The surface that this nanobody covers on the NAD-dependent protein deacylase from Herpetosiphon is built from helices and loops. It offers many aliphatic and aromatic side chains, with charged groups and exposed backbone among them.

Target sequence: MTELFDQGLIATLRAARSLTILTGAGMSAESGIPTFRDSLTGLWNTFEIEQVASLAGYLQQPQAVWGWYHTHRQQILAVQPNLGHVALAQLEQHISSVTLITQNIDALHQRAGSSNVIELHGTIDTIRCSAGDHGISAWPDQPDLPLCAVCGAPLRPDVVWFGERLDLAKIQAAEFASQTCDVFLAIGTSGLVAPAATFPMTARAHRARLIDLNLEDTPLSRHARHRLRGPAAQLLPALVAATWPEA

Starting nanobody: QLQLQESGPGLVKPSETLSLTCTVSGGFIESYNYFWGWIRQPPGKGLEWIGDIYFNGIAFYNPSLENRVTISVDTSKNQFSLKLSSVTAADTAVYYCARIYSSPLFGPGIDVRGQGTLVTVSS

Computed backbone of the complex, before any changes:
């Protein structure tokens, strides 16, 4: 018997036909991946982002910046999706339409079996040419700087860097999923990351039931109908079991 | 180059509303990657985030201020604004408008900031 969850929440999920999920850095942190922190103190830190997270910075020191991203990818490969990732993938067995929007670049949702994932900021799983549209290829998992076979320019991570445009098709897909869902579940995210933080508010404005799951309250939390506090790796499996018991 | 400029009264009486406008030039407030925010620095203290707004009007606020703060945006004028009601001497600070960028690896930060405007709350 799970009295951890409000019966209104359970009834909402059981009746849901269309679920949109937004995940942020908190979801990956529970797997042991170093994460950015969505905190009020983070906004006050000025950092020189251009050196490691821009095309210009990359091209000034391409081997050094590649090495930094190679190390980060090795950290991702050393961990597994947590039970929260698995539980989110399991929702696809119970709800007709599940769309997962993520701020994360680590591909852990796909590794856990989620099938409809919008990666707003790209992925550390692939690389592309820094100089032109010469295709997308798998990450080579090597410390030495890879070069484009077409033009000889450095290959780069397939992630969105400072000053680069987000993929409009991904934004439009995320907006559509947010406008049309019955239920919106925000996990491990805050009100500080554009555009992702706007999607829960769009869903609420279109009458979706908003659920906020996080370790702590954020600027988003006051807008949620249901608030769950604790680790996603514990709460999500418990929520799935409570909502759809096998008995 | 994108520039931000604060404008508004430098002196506000206690219990009244502080009102500031930020004008964006050299770029567009309508952009998908950014929030547009207000921060402040009281004398001798660190920076405090007040809130931010997306170009479609969705705003988020520091919980300690949320009952007194409103941020709005006017994309046709390329401006966003701050109203802070029921001010006291504790609201005396240098107020900055900012463009807020969030890196998937480094988190949110301020990539462009205005010069700041001192607002003094005094009778």
């Amino acid at each position: 018997m799970t009295e951890l969850f409000d019966q209104g929440l359970i009834a909402t999920l059981r009746a849901a036909r269309s679920l949109t999920i937004l995940t942020g850095a908190g979801m990956s942190a529970e797997s042991g991946i170093p994460t950015f922190r969505d905190s009020l103190t983070g906004l006050w830190n000025t950092f020189e982002i251009e050196q490691v997270a821009s095309l210009a910075g990359y091209l000034q020191q391409p081997q050094a910046v590649w090495g930094w991203y190679h190390t980060h990818r090795q950290q991702i490969l050393a961990v597994q999706p947590n039970l929260g990732h698995v539980a989110l993938a399991q929702l696809e067995q119970h709800i007709s339409s599940v769309t997962l929007i993520t701020q994360n670049i680590d591909a852990l949702h796909q590794r856990a079996g989620s099938s409809n994932v919008i990666e707003l900021h790209g992925t550390i799983d692939t690389i592309r040419c820094s100089a032109g549209d010469h295709g997308i290829s798998a990450w080579p998992d090597q410390p030495d700087l890879p070069l484009c076979a077409v033009c000889g320019a450095p290959l780069r991570p397939d992630v969105v860097w400072f000053g680069e445009r987000l993929d409009l098709a991904k934004i439009q897909a995320a907006e559509f999923a947010s406008q049309t869902c019955d239920v919106f579940l925000a996990i491990g995210t805050s009100g500080l990351v554009a555009p992702a933080a706007t999607f829960p508010m769009t869903a609420r404005a279109h009458r979706a039931r908003l659920i906020d799951l996080n370790l702590e309250d954020t600027p988003l939390s006051r807008h949620a109908r249901h608030r769950l506090r604790g680790p996603a790796a514990q709460l999500l499996p418990a929520l799935v079991a409570a909502t759809w018991p096998e008995a | 180059q994108l520039q931000l400029q604060e404008s508004g009264p430098g002196l506000v009486k206690p219990s009244e509303t502080l009102s500031l406008t930020c004008t964006v030039s050299g770029g567009f407030i309508e952009s998908y990657n950014y929030f547009w925010g207000w921060i402040r620095q009281p004398p001798g203290k660190g920076l405090e985030w007040i809130g931010d707004i997306y170009f479609n009007g969705i705003a988020f606020y520091n919980p300690s201020l949320e009952n007194r703060v409103t941020i709005s945006v006017d994309t046709s004028k390329n401006q966003f604004s701050l109203k802070l009601s029921s001010v006291t001497a504790a609201d005396t600070a240098v107020y900055y408008c900012a463009r807020i960028y969030s890196s998937p690896l480094f988190g949110p930060g301020i990539d462009v900031r205005g010069q700041g405007t001192l607002v003094t709350v005094s009778s």

Numbering runs sequentially along each chain and follows no antibody convention. All structures and effects described here are computed predictions, untested at the bench.

The first design puts phenylalanine in place of Tyr54 in the binder's CDR2 loop and asparagine in place of Pro104 in CDR3. The tyrosine rests on target Ala194, Pro195 and Thr198, the proline on target Ile105 and His121. The pair is predicted to bind better and becomes the current lead. Both new residues keep these partners, suggesting that the tyrosine hydroxyl is dispensable, and the asparagine adds a hydrogen bond to the backbone of target Val160. Some nearby CDR3 packing is lost, and neither swap can be credited alone.

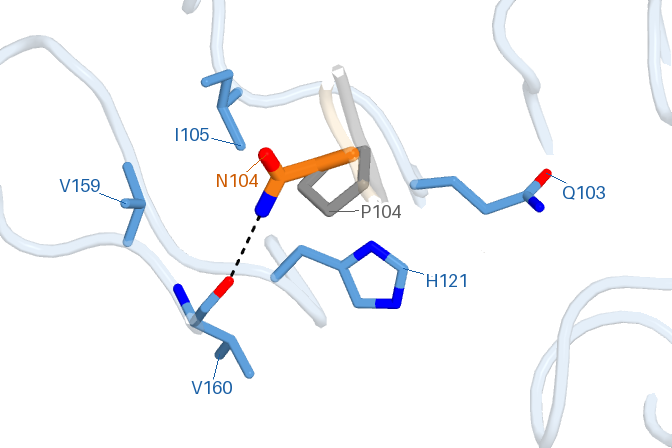
Asparagine (orange) in place of Pro104 (gray), with target Ile105, His121 and Val160 (blue). Throughout, dashed lines are the polar contacts of just the one model drawn; the discussion ignores those that don't recur across predictions.

The next design has leucine in place of Phe60 in CDR2 and isoleucine in place of Gly109 in CDR3. Phe60 lies against target Ala197, Met201, Pro219 and Leu220, while Gly109 has no steady partner. The result is a large predicted loss. The binder cannot be placed reliably, perhaps because leucine covers this broad nonpolar patch less well than a ring does.

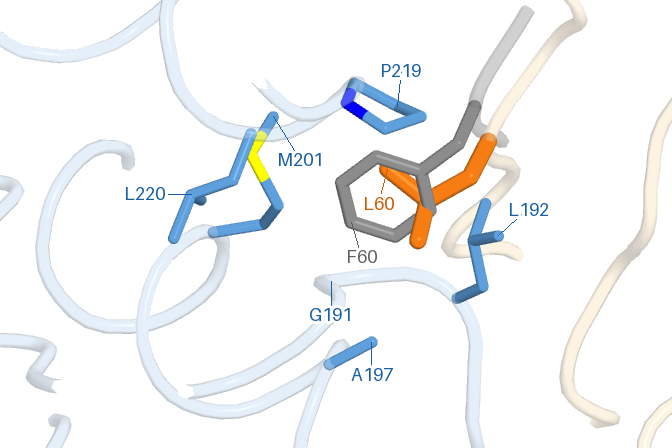
Leucine in place of Phe60, with target Ala197, Met201, Pro219 and Leu220.

Arginine in place of Tyr34 in CDR1 comes with arginine, isoleucine and tyrosine in place of CDR3's Ser103, Leu105 and Gly107. Binder Leu105 leans on target Trp68 and Tyr69, the old tyrosine and glycine graze target Ala194 and Phe36 respectively, and the serine lacks a regular contact. This design is predicted to bind far worse. No dependable complex emerges; bulkier residues may crowd the loop.

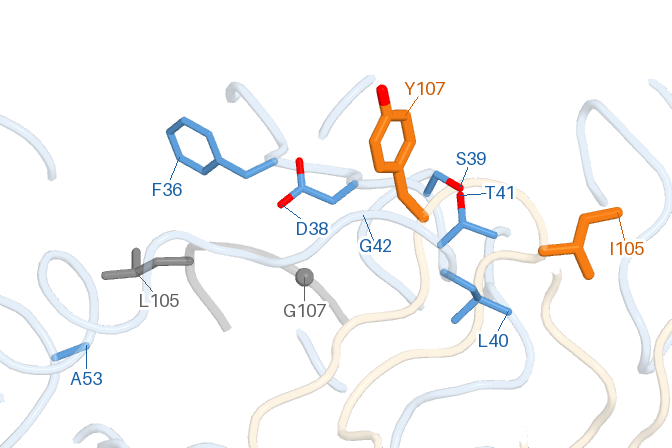
Isoleucine in place of Leu105 and tyrosine in place of Gly107, overlaid on the lead's pose near target Phe36, Asp38 and Ala53.

Phenylalanine in place of Tyr32 in CDR1 is paired with isoleucine in place of the unengaged Gly109. The tyrosine touches target Leu168 and Ile171. The modelled interface deteriorates sharply, leaving the binder's position uncertain. The earlier contacts do not explain so large an effect.

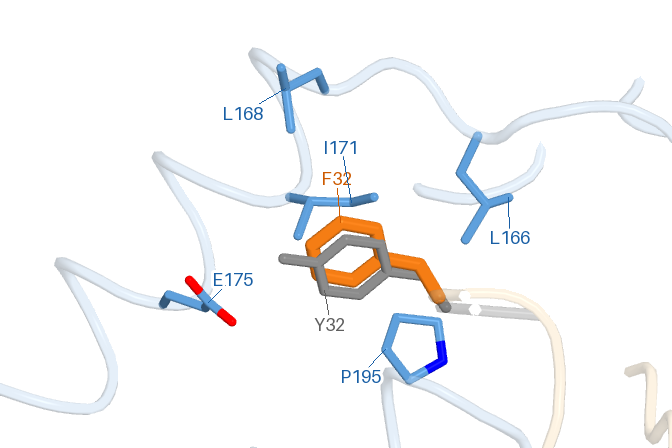
Phenylalanine in place of Tyr32, with target Leu168 and Ile171.

Another design sets leucine in place of Phe54, which covers target Ala194, Pro195 and Thr198, and isoleucine in place of CDR3's Asp111, which brushes target Phe162. Together they are predicted to be very harmful. With no trustworthy structure to inspect, one possibility is that a flat ring fits against the target proline better than a branched chain.

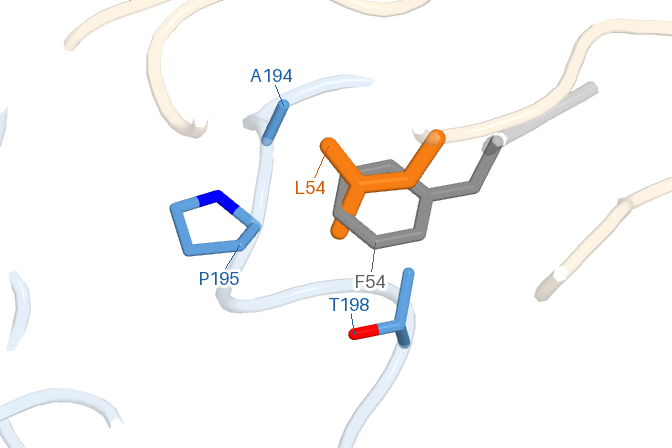
Leucine in place of Phe54, with target Ala194, Pro195 and Thr198.

Phenylalanine in place of Tyr32 returns, beside target Leu168 and Ile171, now with tyrosine, leucine and lysine in place of CDR3's Pro108, Ile110 and Asp111. The proline sits on target Leu192, the isoleucine has no lasting contact, and the aspartate skims target Phe162. The predicted loss is large. The model finds no convincing arrangement, and the cause cannot be traced to one swap.

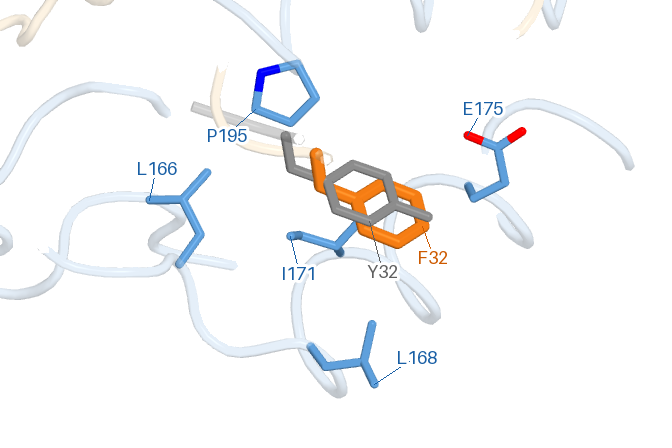
Phenylalanine in place of Tyr32, among target Leu166, Leu168 and Ile171.

Next come glycine in place of Asn33 in CDR1 and lysine in place of Pro108. Asn33 hydrogen-bonds to the backbone of target Glu164 and touches target Leu166; the proline meets target Leu192. Binding is predicted to be much worse, with no settled orientation. Removing a hydrogen-bonding side chain and loosening both loops could each contribute.

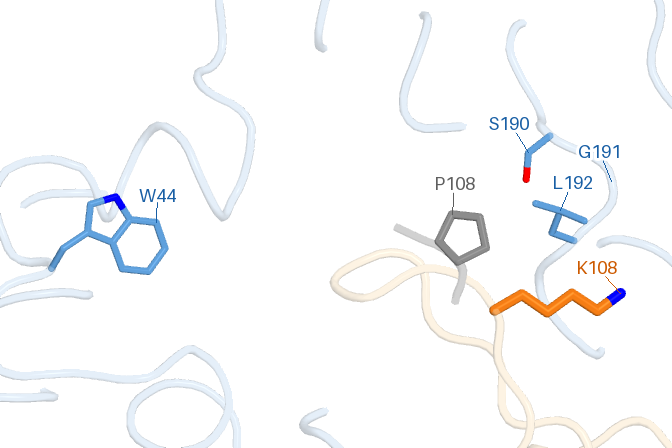
Lysine in place of Pro108, with target Trp44 and Leu192.

Serines in place of CDR1's Tyr32 and Phe35 join asparagine in place of Gly107 and valine in place of Pro108. Phe35 nestles among target Leu192, Val193, Ala194, Ala197 and Thr198. The tyrosine meets target Leu168 and Ile171, the glycine just reaches target Phe36, and the proline contacts target Leu192. The modelled interface deteriorates severely and loses definition. Small polar serines probably leave hydrophobic surface uncovered, though the CDR3 swaps may matter too.

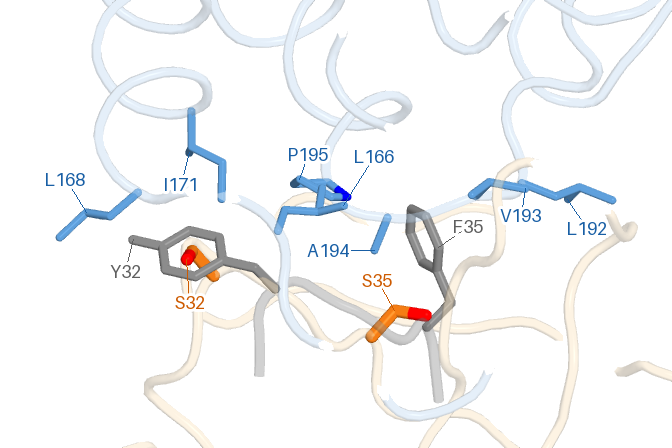
Serines in place of Tyr32 and Phe35, with target Leu168, Ile171, Leu192 and Val193.

Leucines then stand in place of Tyr32, the neighbour of target Leu168 and Ile171, and of binder Ile110, which has no firm partner. A heavy predicted loss follows, without a reliable geometry. Both side chains are hydrophobic, so hydrophobicity alone seems insufficient at one or both positions.

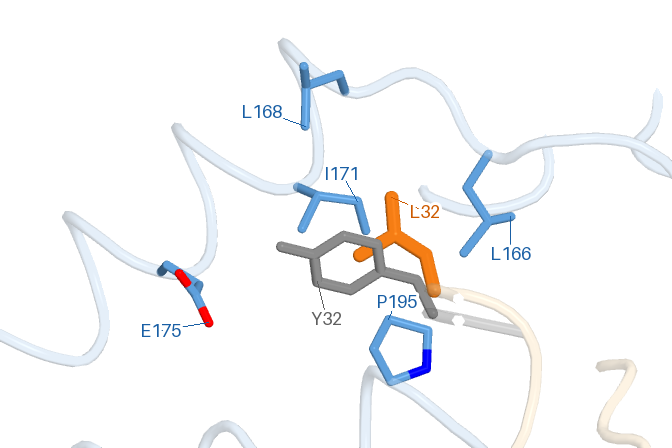
Leucine in place of Tyr32, with target Leu168 and Ile171.

A design confined to CDR3 puts tryptophans in place of Tyr101 and Asp111, glycine in place of Ser102 and isoleucine in place of Gly109. The tyrosine and, faintly, the aspartate touch target Phe162; the serine meets target Val193, and Gly109 has no consistent contact. This is a predicted gain, and all four swaps enter the current lead. Binder Trp101 spans target Ala53, Trp161 and Phe162, binder Trp111 lies on target Glu50 and Phe162, and binder Ile109 reaches target Thr46 and Ile49. The new glycine makes only glancing contact, while binder Asn104 now hydrogen-bonds to the target's own Asn104. Wider nonpolar burial is a likely reason, although individual contributions are unresolved.

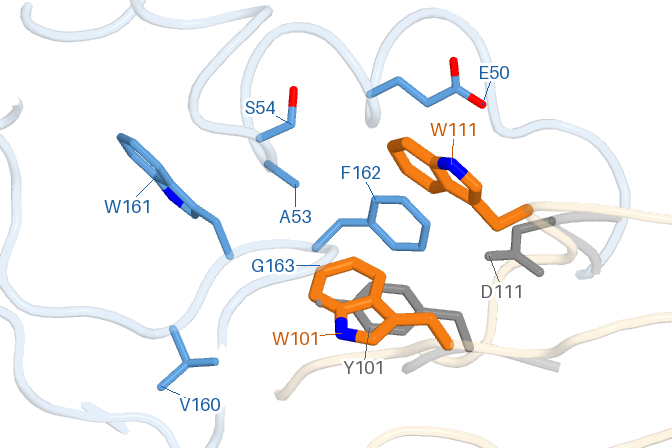
Tryptophans in place of Tyr101 and Asp111, with target Glu50, Ala53, Trp161 and Phe162.

On this background, serine, glutamate, arginine and methionine go in place of Tyr32, Asp52, Phe54 and Ile110. The tyrosine now touches target Ile171 and Pro195, and the CDR2 aspartate grazes target Leu192. The phenylalanine covers target Ala194, Pro195 and Thr198, and the isoleucine meets target Leu43. The combination is predicted to be highly harmful. No credible placement is found; arginine's charge on a largely nonpolar patch is one plausible cause.

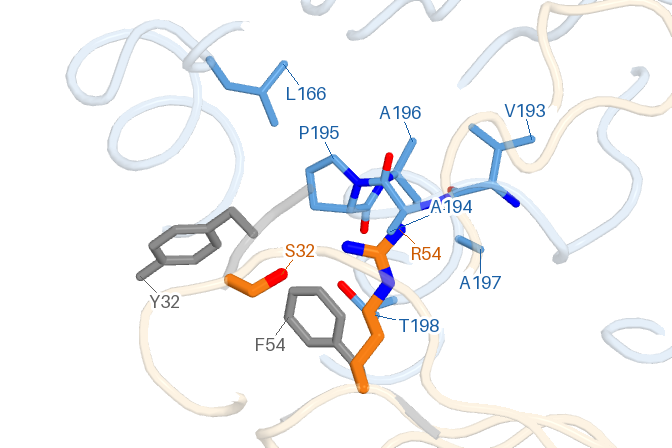
Arginine in place of Phe54 and serine in place of Tyr32, overlaid on the lead's pose near target Leu166, Ala194, Pro195 and Thr198.

Asparagine in place of Phe60 is combined with phenylalanine in place of Pro108. Phe60 contacts target Ala197, Met201, Pro219 and Leu220, and the binder proline now adjoins target Asp38, Leu43 and Leu192. The design is predicted to bind far worse, and its orientation is unclear. A small amide probably suits the hydrophobic patch poorly, and the proline may help shape CDR3.

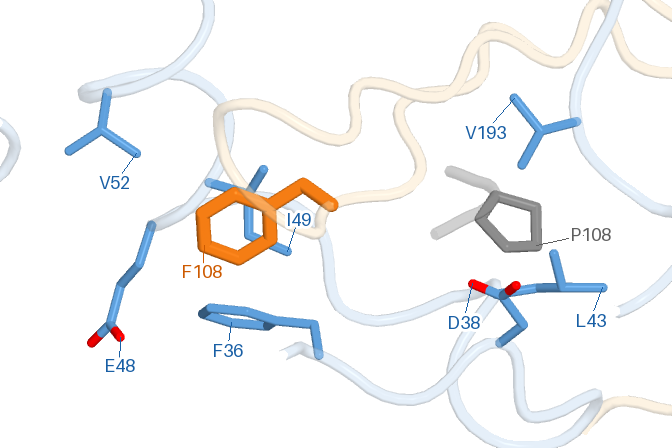
Phenylalanine in place of Pro108, overlaid on the lead's pose near target Phe36, Asp38 and Leu43.

Valine, phenylalanine, isoleucine and leucine are next set in place of Tyr32, Asp52, Phe106 and Ile109. CDR3's Phe106 lies among target Phe36, Ile49, Val52, Ala53 and Trp68. The tyrosine touches target Ile171 and Pro195, the aspartate skims target Leu192, and the old isoleucine meets target Thr46 and Ile49. The modelled interface deteriorates. The valine finds target Leu166 and Ile171, and the new ring rests on target Leu192. However, binder Ile106 keeps only target Ile49 and Ala53, binder Leu109 scarcely engages, and packing thins elsewhere. Reduced coverage of the target's helices may explain the loss.

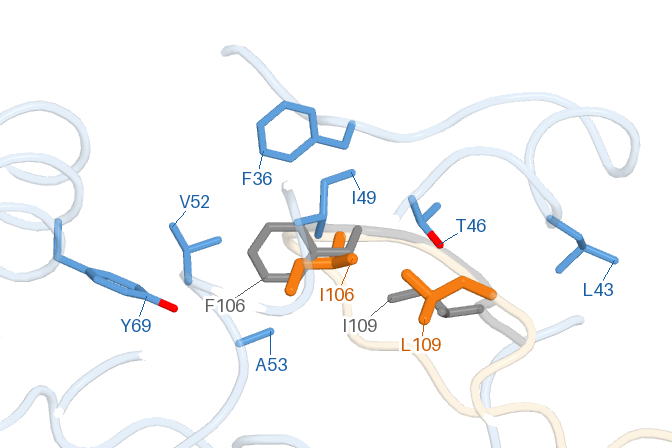
Isoleucine in place of Phe106 and leucine in place of Ile109, with target Phe36, Thr46, Ile49, Val52 and Ala53.

Proline in place of binder Asn104 accompanies valine in place of Ile109. The asparagine touches target Gln103 and hydrogen-bonds to target Asn104; the isoleucine lies on target Thr46 and Ile49. The pair is predicted to be helpful and is kept. Proline regains target Ile105 and His121, and valine retains target Ile49. Binder Leu105 trades a backbone hydrogen bond with target Phe36 for packing against it. Proline's rigidity and fit may compensate for the lost hydrogen bonds, though the valine could equally be responsible.

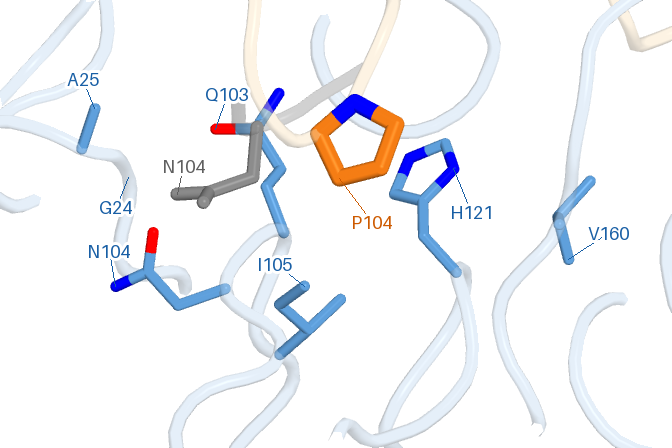
Proline in place of binder Asn104, with target Gln103, Asn104, Ile105 and His121.

This design is the best overall, with a confidently modelled interface, and is predicted to bind far better than the start. It differs by Phe54, Trp101, Gly102, Val109 and Trp111.

Final nanobody: QLQLQESGPGLVKPSETLSLTCTVSGGFIESYNYFWGWIRQPPGKGLEWIGDIFFNGIAFYNPSLENRVTISVDTSKNQFSLKLSSVTAADTAVYYCARIWGSPLFGPVIWVRGQGTLVTVSS

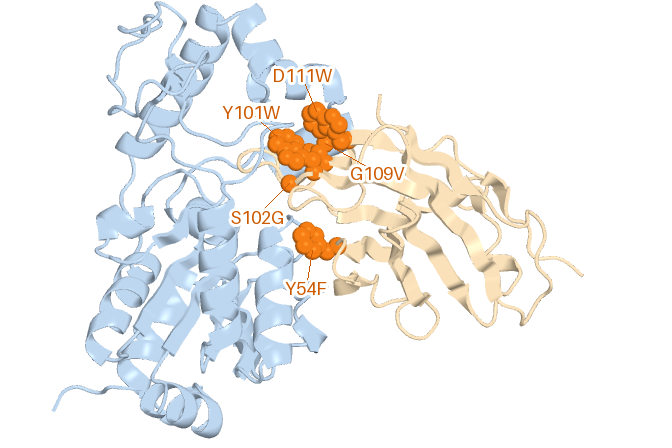
The final complex, with the target pale blue, the binder pale orange and side chains that differ from the start as orange spheres.

Against this target, the predictions favor broad aromatic packing. Binder Phe35, Phe54 and Phe60 cover the nonpolar surface around target Ala194 and Met201, while binder Trp101 and Trp111 share target Phe162. Binder Leu105 and Phe106 engage target Phe36 and Trp68, supported by compact nonpolar residues in CDR3: prolines at 104 and 108 and valine at 109. The favored polar links join binder Asn33 to the backbone of target Glu164 and, in a salt bridge never varied, framework Glu66 to target Arg222.

The predictions disfavor designs that trade the binder's rings at 35, 54, 60 or 106 for aliphatic or polar side chains, or that replace its Tyr32 or Pro108. Because every swap comes with others, these preferences are firmer for the combinations than for any single position.